Researcher: The target is a glutaredoxin/thioredoxin-like protein from the Parcubacteria group: MKKITLDVLTTPGCIHCDEFLDFWQLIAGEWPNVTMREISIITIEGQVLARKHQMFAAPSIIVNDEVFASGGFNTVKFVEKIRELSI

The starting nanobody, numbered sequentially rather than by an antibody scheme, is: QVQLVESGGGSVQAGGSLRLSCAASGNTSGVEVMGWFRQAPGKEREGVAALLTGSGTTYYADSVKGRFTVSLDNAKNTVYLQMNSLKPEDTALYYCAAFKSVDGGGYGGYITPRYWGQGTQVTVSA

Predicted complex (target, then binder):
């Protein structure tokens, strides 16, 4: 399977970030090709990524350095994206 | 708006089996993922198994692959976790979770509210 980067930009107290991270924890075992990083906006790296991707809402879900979704997400569409990129 | 009720927990000896159930009720339209988490004392909660309700695709943590099977009865909105070859390390409080997609409105794509059950205890003796 092709290697995939998954960067999740978060803010403190972000309910929808927690929803995504919980969802990822359920499915991650089937995607050993995906390297996930949780990156808080309050860190220097978080501020750099937020500026690069013009983040306006958390979570920002970034797959292979391209924003997949921000402010929320859809589970089925996310799995479809990862499956497509893994081939 | 989604209520989840787990059942089937209990005590067994290592090598034994248990079957957990999680019945979803209320406004279940749009529930796209159902799955199981567990939390042992002193440890962080971890994902165990999940199922996409539309396609039937299943997901497992590496620690349970080949021993646990998740399945869905769509008619009853009930997900099951069949746990075989149980180990003391499987001792935990097991939680059902459901993920529902809703339209986030004019600005958004989807948001995905997550619902939890109250948990059911599984204890595996050596």
């Amino acid at each position: 399977m092709k290697k995939i980067t998954l960067d999740v930009l978060t803010t403190p107290g972000c309910i929808h970030c927690d929803e995504f991270l919980d969802f990822w924890q359920l499915i991650a075992g089937e995607w050993p090709n995906v390297t996930m990083r949780e990156i808080s906006i309050i860190t220097i790296e978080g501020q750099v990524l937020a500026r690069k991707h013009q983040m306006f809402a958390a979570p920002s879900i970034i797959v292979n350095d391209e924003v997949f979704a921000s402010g929320g997400f859809n589970t089925v569409k996310f799995v479809e994206k990862i499956r497509e990129l893994s081939i | 708006q989604v209520q989840l009720v787990e059942s089937g927990g209990g005590s067994v000896q290592a090598g034994g089996s248990l079957r957990l159930s999680c019945a979803a009720s209320g406004n279940t339209s749009g529930v796209e993922v159902m799955g199981w988490f567990r939390q042992a004392p002193g440890k962080e909660r971890e994902g165990v198994a999940a199922l996409l309700t539309g396609s039937g695709t299943t997901y497992y943590a590496d620690s349970v692959k080949g021993r646990f099977t998740v399945s869905l009865d769509n008619a009853k909105n009930t997900v099951y976790l069949q746990m075989n070859s149980l180990k003391p390390e499987d001792t935990a409080l097991y939680y059902c979770a459901a993920f529902k997609s809703v339209d986030g409105g004019g600005y958004g794509g989807y948001i995905t509210p997550r619902y939890w059950g109250q948990g059911t205890q599984v204890t595996v003796s050596a």

Modeller: Every structure and binding effect here is a computed prediction, presumably a reasonable guess, but never a measurement.

Researcher: The first round makes Thr112Arg in the binder's CDR3. Is the variant predicted to bind worse?

Modeller: Yes, far worse. Thr112 lies against target Phe73 and hydrogen-bonds to its backbone. Arginine yields no reliable placement of the binder, perhaps because a long, charged side chain cannot fit so close to the target's main chain.

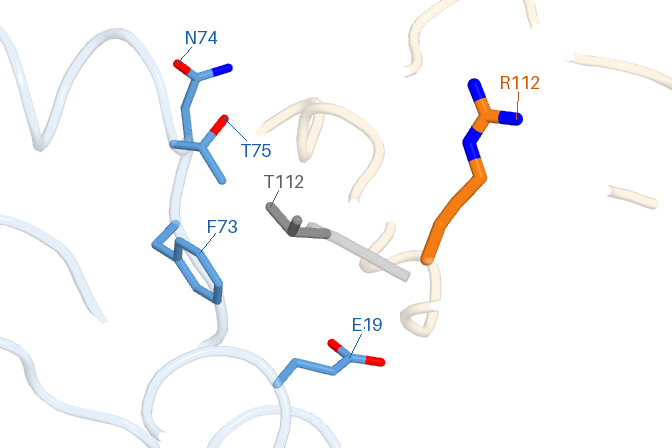
Thr112Arg overlaid on the earlier pose near target Phe73, with the old side chain gray, the new one orange and target residues blue. Each close-up shows one of several predicted models, with close polar atoms joined by dashes; the text counts only contacts that most of the models share.

Researcher: Is predicted binding lost with Arg114Asn, also in CDR3?

Modeller: Yes, it declines sharply. Arg114 rests on target Glu19 and Asp22, forming a salt bridge with Asp22 and a hydrogen bond to the backbone of Asp18. Asparagine, shorter and neutral, probably suits this acidic patch poorly, and the complex becomes uncertain.

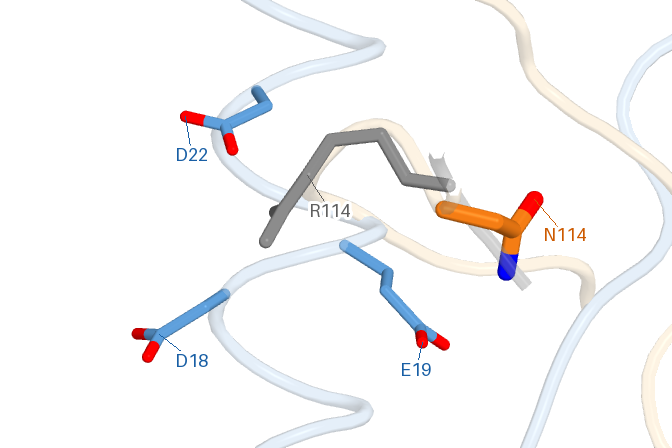
Arg114Asn overlaid on the earlier pose, with target Asp18, Glu19 and Asp22.

Researcher: Would you label Ala50Phe, in CDR2, a predicted gain, loss or neutral change?

Modeller: A large loss. Ala50's methyl group already touches target Leu26, so a ring may have no room. No dependable pose emerges to confirm that.

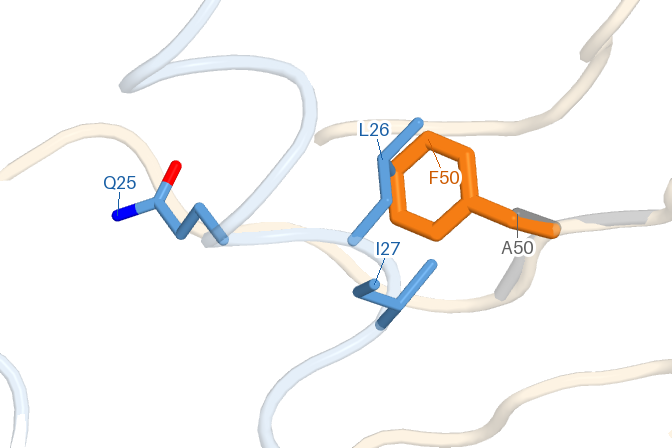
Ala50Phe overlaid on the earlier pose, with target Gln25, Leu26 and Ile27.

Researcher: Does Phe99Leu, in CDR3, tighten or loosen the modelled complex?

Modeller: It loosens it greatly. Phe99 spans Asp22, Phe23 and Leu26 on a target helix. Leucine is also hydrophobic, yet gives no trustworthy pose, suggesting that the ring's size or flatness matters.

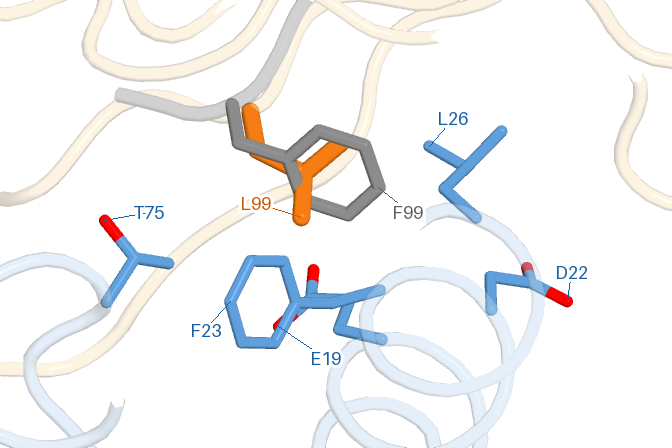
Phe99Leu with target Asp22, Phe23 and Leu26.

Researcher: Is the CDR3 variant Tyr110Ser expected to bind worse?

Modeller: No, better, and it becomes the running best. Tyr110 makes a backbone-to-backbone hydrogen bond with target Phe73 and leans on target Asn74 and Lys77. Serine gives up only the Lys77 contact. The main chain seems to do the useful work, though the contacts don't explain why losing the ring helps.

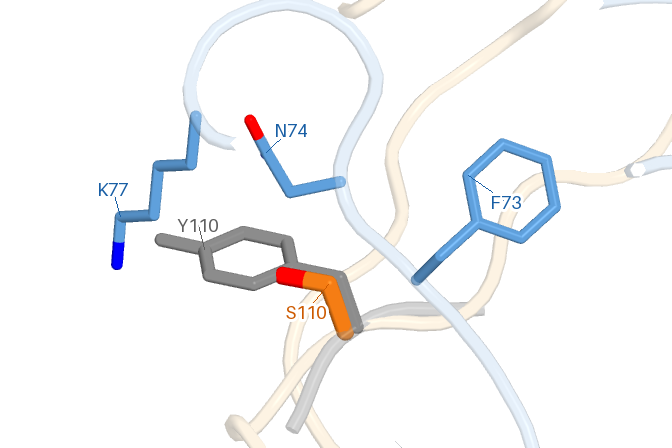
Tyr110Ser with target Phe73, Asn74 and Lys77.

Researcher: Is predicted binding lost with Tyr107Val and Ser110Tyr together in CDR3?

Modeller: Yes, it declines. Tyr107 sits against target Phe56, whereas valine only grazes target Ser70. The restored Tyr110 regains target Lys77. Undoing the serine plausibly costs something, but the valine's share is unclear. The running best keeps Tyr107 and Ser110.

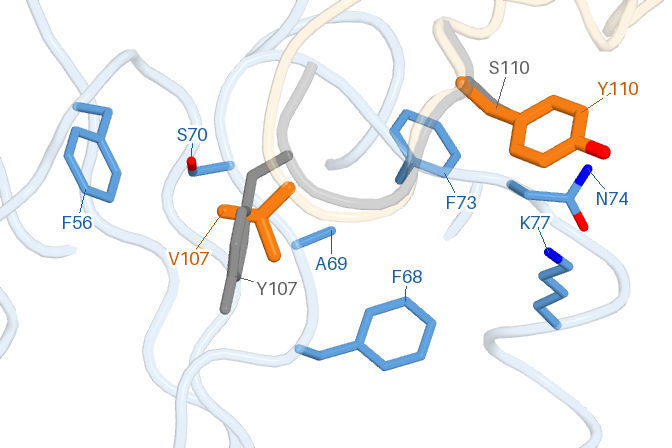
Tyr107Val and Ser110Tyr with target Phe56, Ser70, Phe73, Asn74 and Lys77.

Researcher: How would you label the prediction for Ser101Thr with Pro113Ile, both in CDR3: gain, loss or neutral?

Modeller: Gain, and both join the running best. Ser101's hydrogen bond to target Asn74 gives way to light threonine contacts with Asn74 and Thr75. Ile113, like the proline, only brushes target Glu19.

Nearby, binder Thr112 gains a backbone-to-backbone hydrogen bond with target Phe73 and contact with Thr75, while binder Arg114 trades its bond to target Asp18 for a backbone hydrogen bond with Glu19. The loop may settle better, but neither mutation can be credited alone.

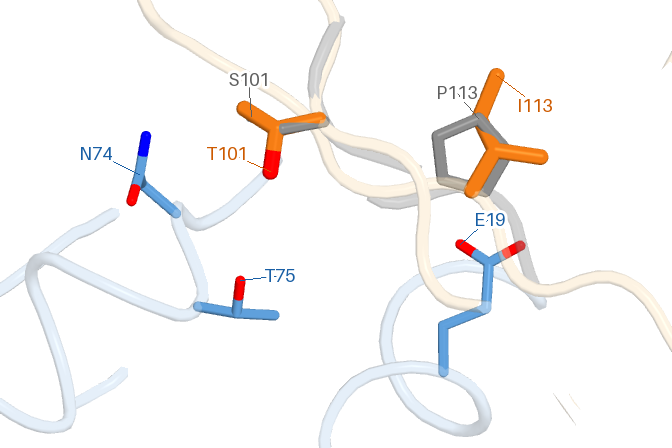
Ser101Thr and Pro113Ile with target Glu19, Asn74 and Thr75.

Researcher: In the model, does Phe99Ile tighten or loosen the complex?

Modeller: It loosens it severely, leaving the binder's position unresolved. Like leucine, isoleucine probably cannot cover target Asp22, Phe23 and Leu26 as the ring does.

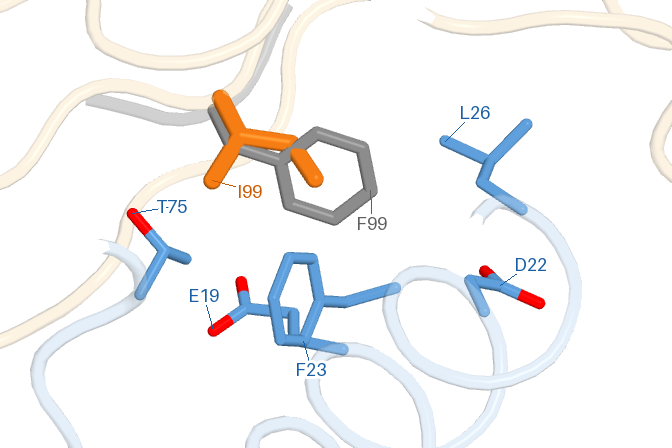
Phe99Ile with target Asp22, Phe23 and Leu26.

Researcher: Is Ile111Val, in CDR3, predicted to bind worse?

Modeller: No, about equally. Ile111 now only skims the target loop at Gly71, Gly72 and Phe73. Valine does likewise, adding a faint touch on target His16, so the missing carbon apparently matters little. The running best keeps isoleucine.

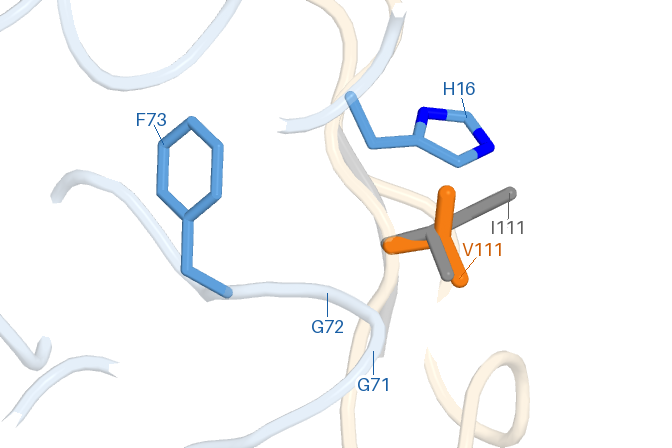
Ile111Val with target His16, Gly71, Gly72 and Phe73.

Researcher: Is binding lost in the model with Phe99His?

Modeller: Yes, it falls steeply, with no credible pose. Histidine offers a flat ring, but a smaller, more polar one. Target Phe23 and Leu26 seem to need a partner that is both broad and hydrophobic.

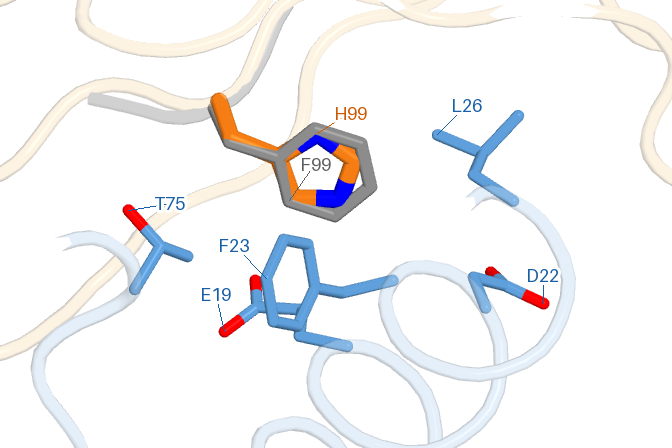
Phe99His with target Asp22, Phe23 and Leu26.

Researcher: Is Thr112His a computed gain, a loss or neutral?

Modeller: A large loss. Thr112 now hydrogen-bonds to the backbone of target Phe73 through both its side chain and main chain, and nestles against Phe73 and Thr75. Histidine gives no settled complex, which again suggests a cramped site.

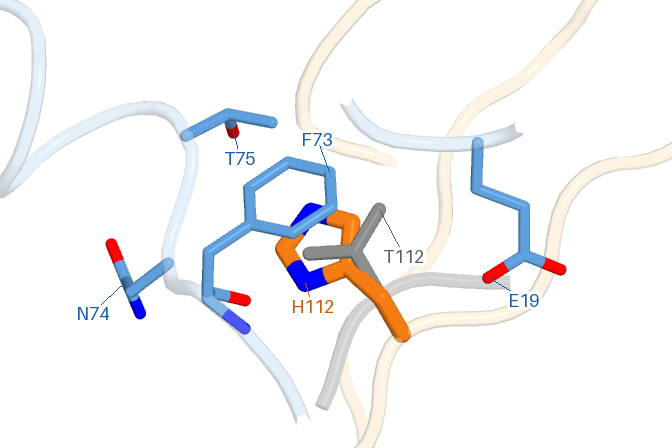
Thr112His with target Phe73, Asn74 and Thr75.

Researcher: Does Arg114His tighten or loosen the predicted complex?

Modeller: It loosens it greatly. Histidine still contacts target Glu19 and Asp22, but the salt bridge to Asp22 and the backbone hydrogen bond with Glu19 disappear. Short and mostly uncharged, it apparently occupies the site without replacing arginine's chemistry.

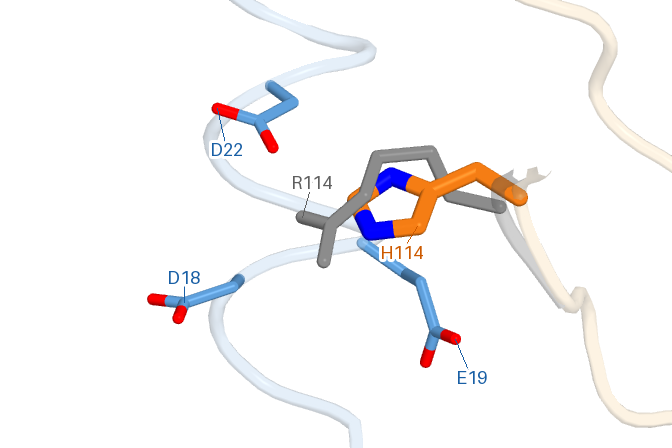
Arg114His with target Asp18, Glu19 and Asp22.

Researcher: Is the Thr112Gln variant expected to bind worse?

Modeller: Yes, much worse. Glutamine stays against target Phe73 but loses the hydrogen bonds to it and the contact with target Thr75. Elsewhere, binder Arg114 regains its bond to target Asp18, while framework Arg45 loses a backbone hydrogen bond with target Gln25. Polarity alone seems insufficient at 112, where threonine holds its hydroxyl close to the main chain.

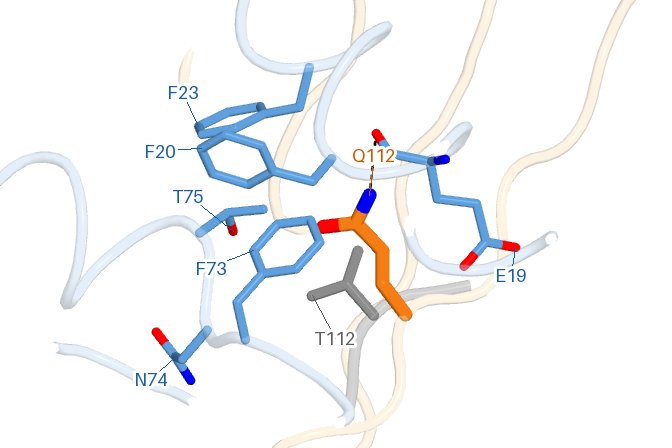
Thr112Gln with target Phe73, Asn74 and Thr75.

Researcher: Is predicted binding lost with Leu52Ala in CDR2 plus Arg114Leu?

Modeller: Yes, it drops heavily, and the pose is uncertain. Leu52 has only slight contact with target Val79, while leucine at 114 cannot form a salt bridge with target Asp22. The other mutations at 114 make that the likelier cause, but the two aren't separated here.

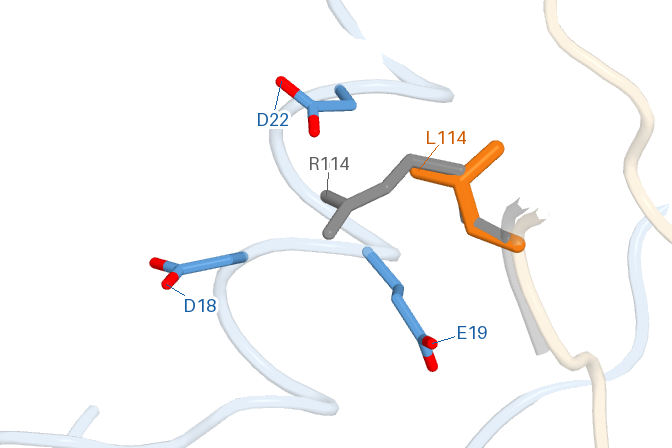
Arg114Leu with target Asp18, Glu19 and Asp22.

Researcher: What label does the model give Arg114Ala alone: gain, loss or neutral?

Modeller: Loss, and a large one. Alanine keeps its contact and backbone hydrogen bond with target Glu19 but no longer reaches Asp22. Binder Trp116 picks up contact with Asp22, and framework Phe37 loses target Gln25. The missing salt bridge, common to every replacement at 114, is the likeliest explanation.

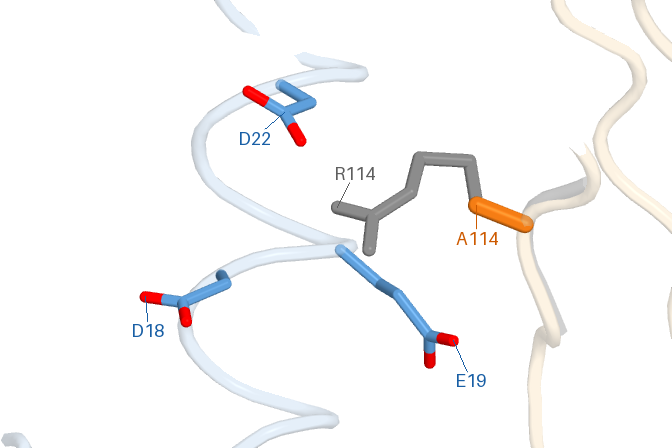
Arg114Ala with target Asp18, Glu19 and Asp22.

Researcher: Does Tyr59Trp, in CDR2, tighten or loosen the computed complex?

Modeller: It loosens it. Tryptophan keeps tyrosine's contacts with target Ile27 and Glu30 and adds Val79, but framework Gly47 loses its backbone hydrogen bond with target Gln25. The bigger ring may nudge the binder out of position.

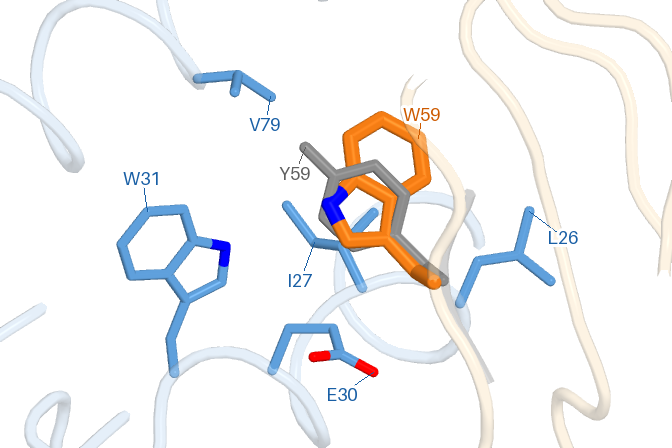
Tyr59Trp with target Ile27, Glu30 and Val79.

Researcher: Is Tyr59Ser predicted to bind worse?

Modeller: No, better, and it is carried forward. Serine still meets target Ile27 and Glu30. Binder Leu52 now rests properly on target Val79, and framework Lys65 regains a hydrogen bond to the backbone of target Gly29 seen in the starting design. Less bulk may let the neighbours approach more closely, which also fits the tryptophan result.

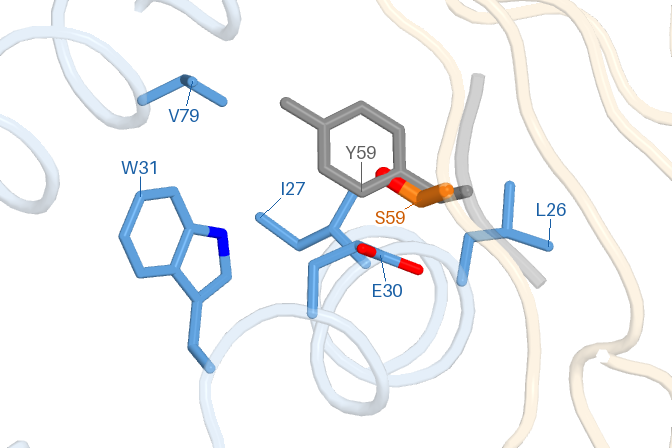
Tyr59Ser with target Ile27, Glu30 and Val79.

Researcher: Which design is best overall?

Modeller: The one carrying Tyr59Ser, Ser101Thr, Tyr110Ser and Pro113Ile. It has a confidently modelled interface and is predicted to bind far better than the start: QVQLVESGGGSVQAGGSLRLSCAASGNTSGVEVMGWFRQAPGKEREGVAALLTGSGTTSYADSVKGRFTVSLDNAKNTVYLQMNSLKPEDTALYYCAAFKTVDGGGYGGSITIRYWGQGTQVTVSA

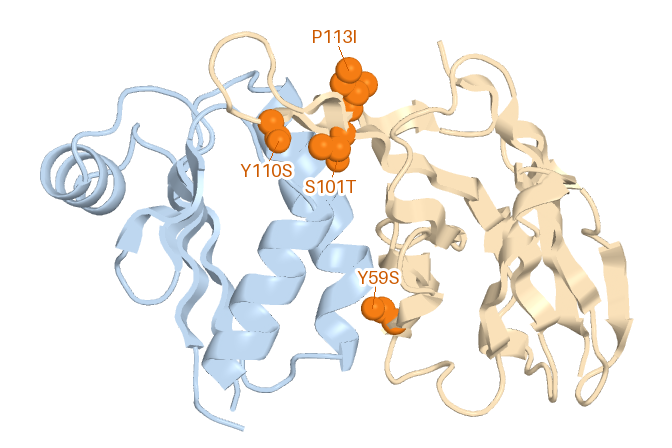
The final complex, with the target pale blue, the binder pale orange and the side chains that differ from the start as orange spheres.

Researcher: What does this target want from a binder?

Modeller: The predictions favor three CDR3 anchors: a broad, hydrophobic ring at Phe99 over target Phe23 and Leu26; a compact hydroxyl side chain at Thr112 against the backbone of target Phe73; and a long, positive one at Arg114 reaching target Asp22. Framework Arg45 and Lys65 add salt bridges to target Asp22 and Glu30, and CDR1 Glu32 and Val33 contact target Thr75, though none of these four is tested by mutation.

Around the anchors, the predictions favor small side chains: alanine at binder position 50 and serine at 59 and 110. Thr101 and Ile113 are supported only as a pair, and 111 accepts isoleucine or valine. They argue against shrinking the ring at 99, enlarging 112, removing the charge at 114, or adding bulk at 50 or 59, even when that bulk reaches more of the target.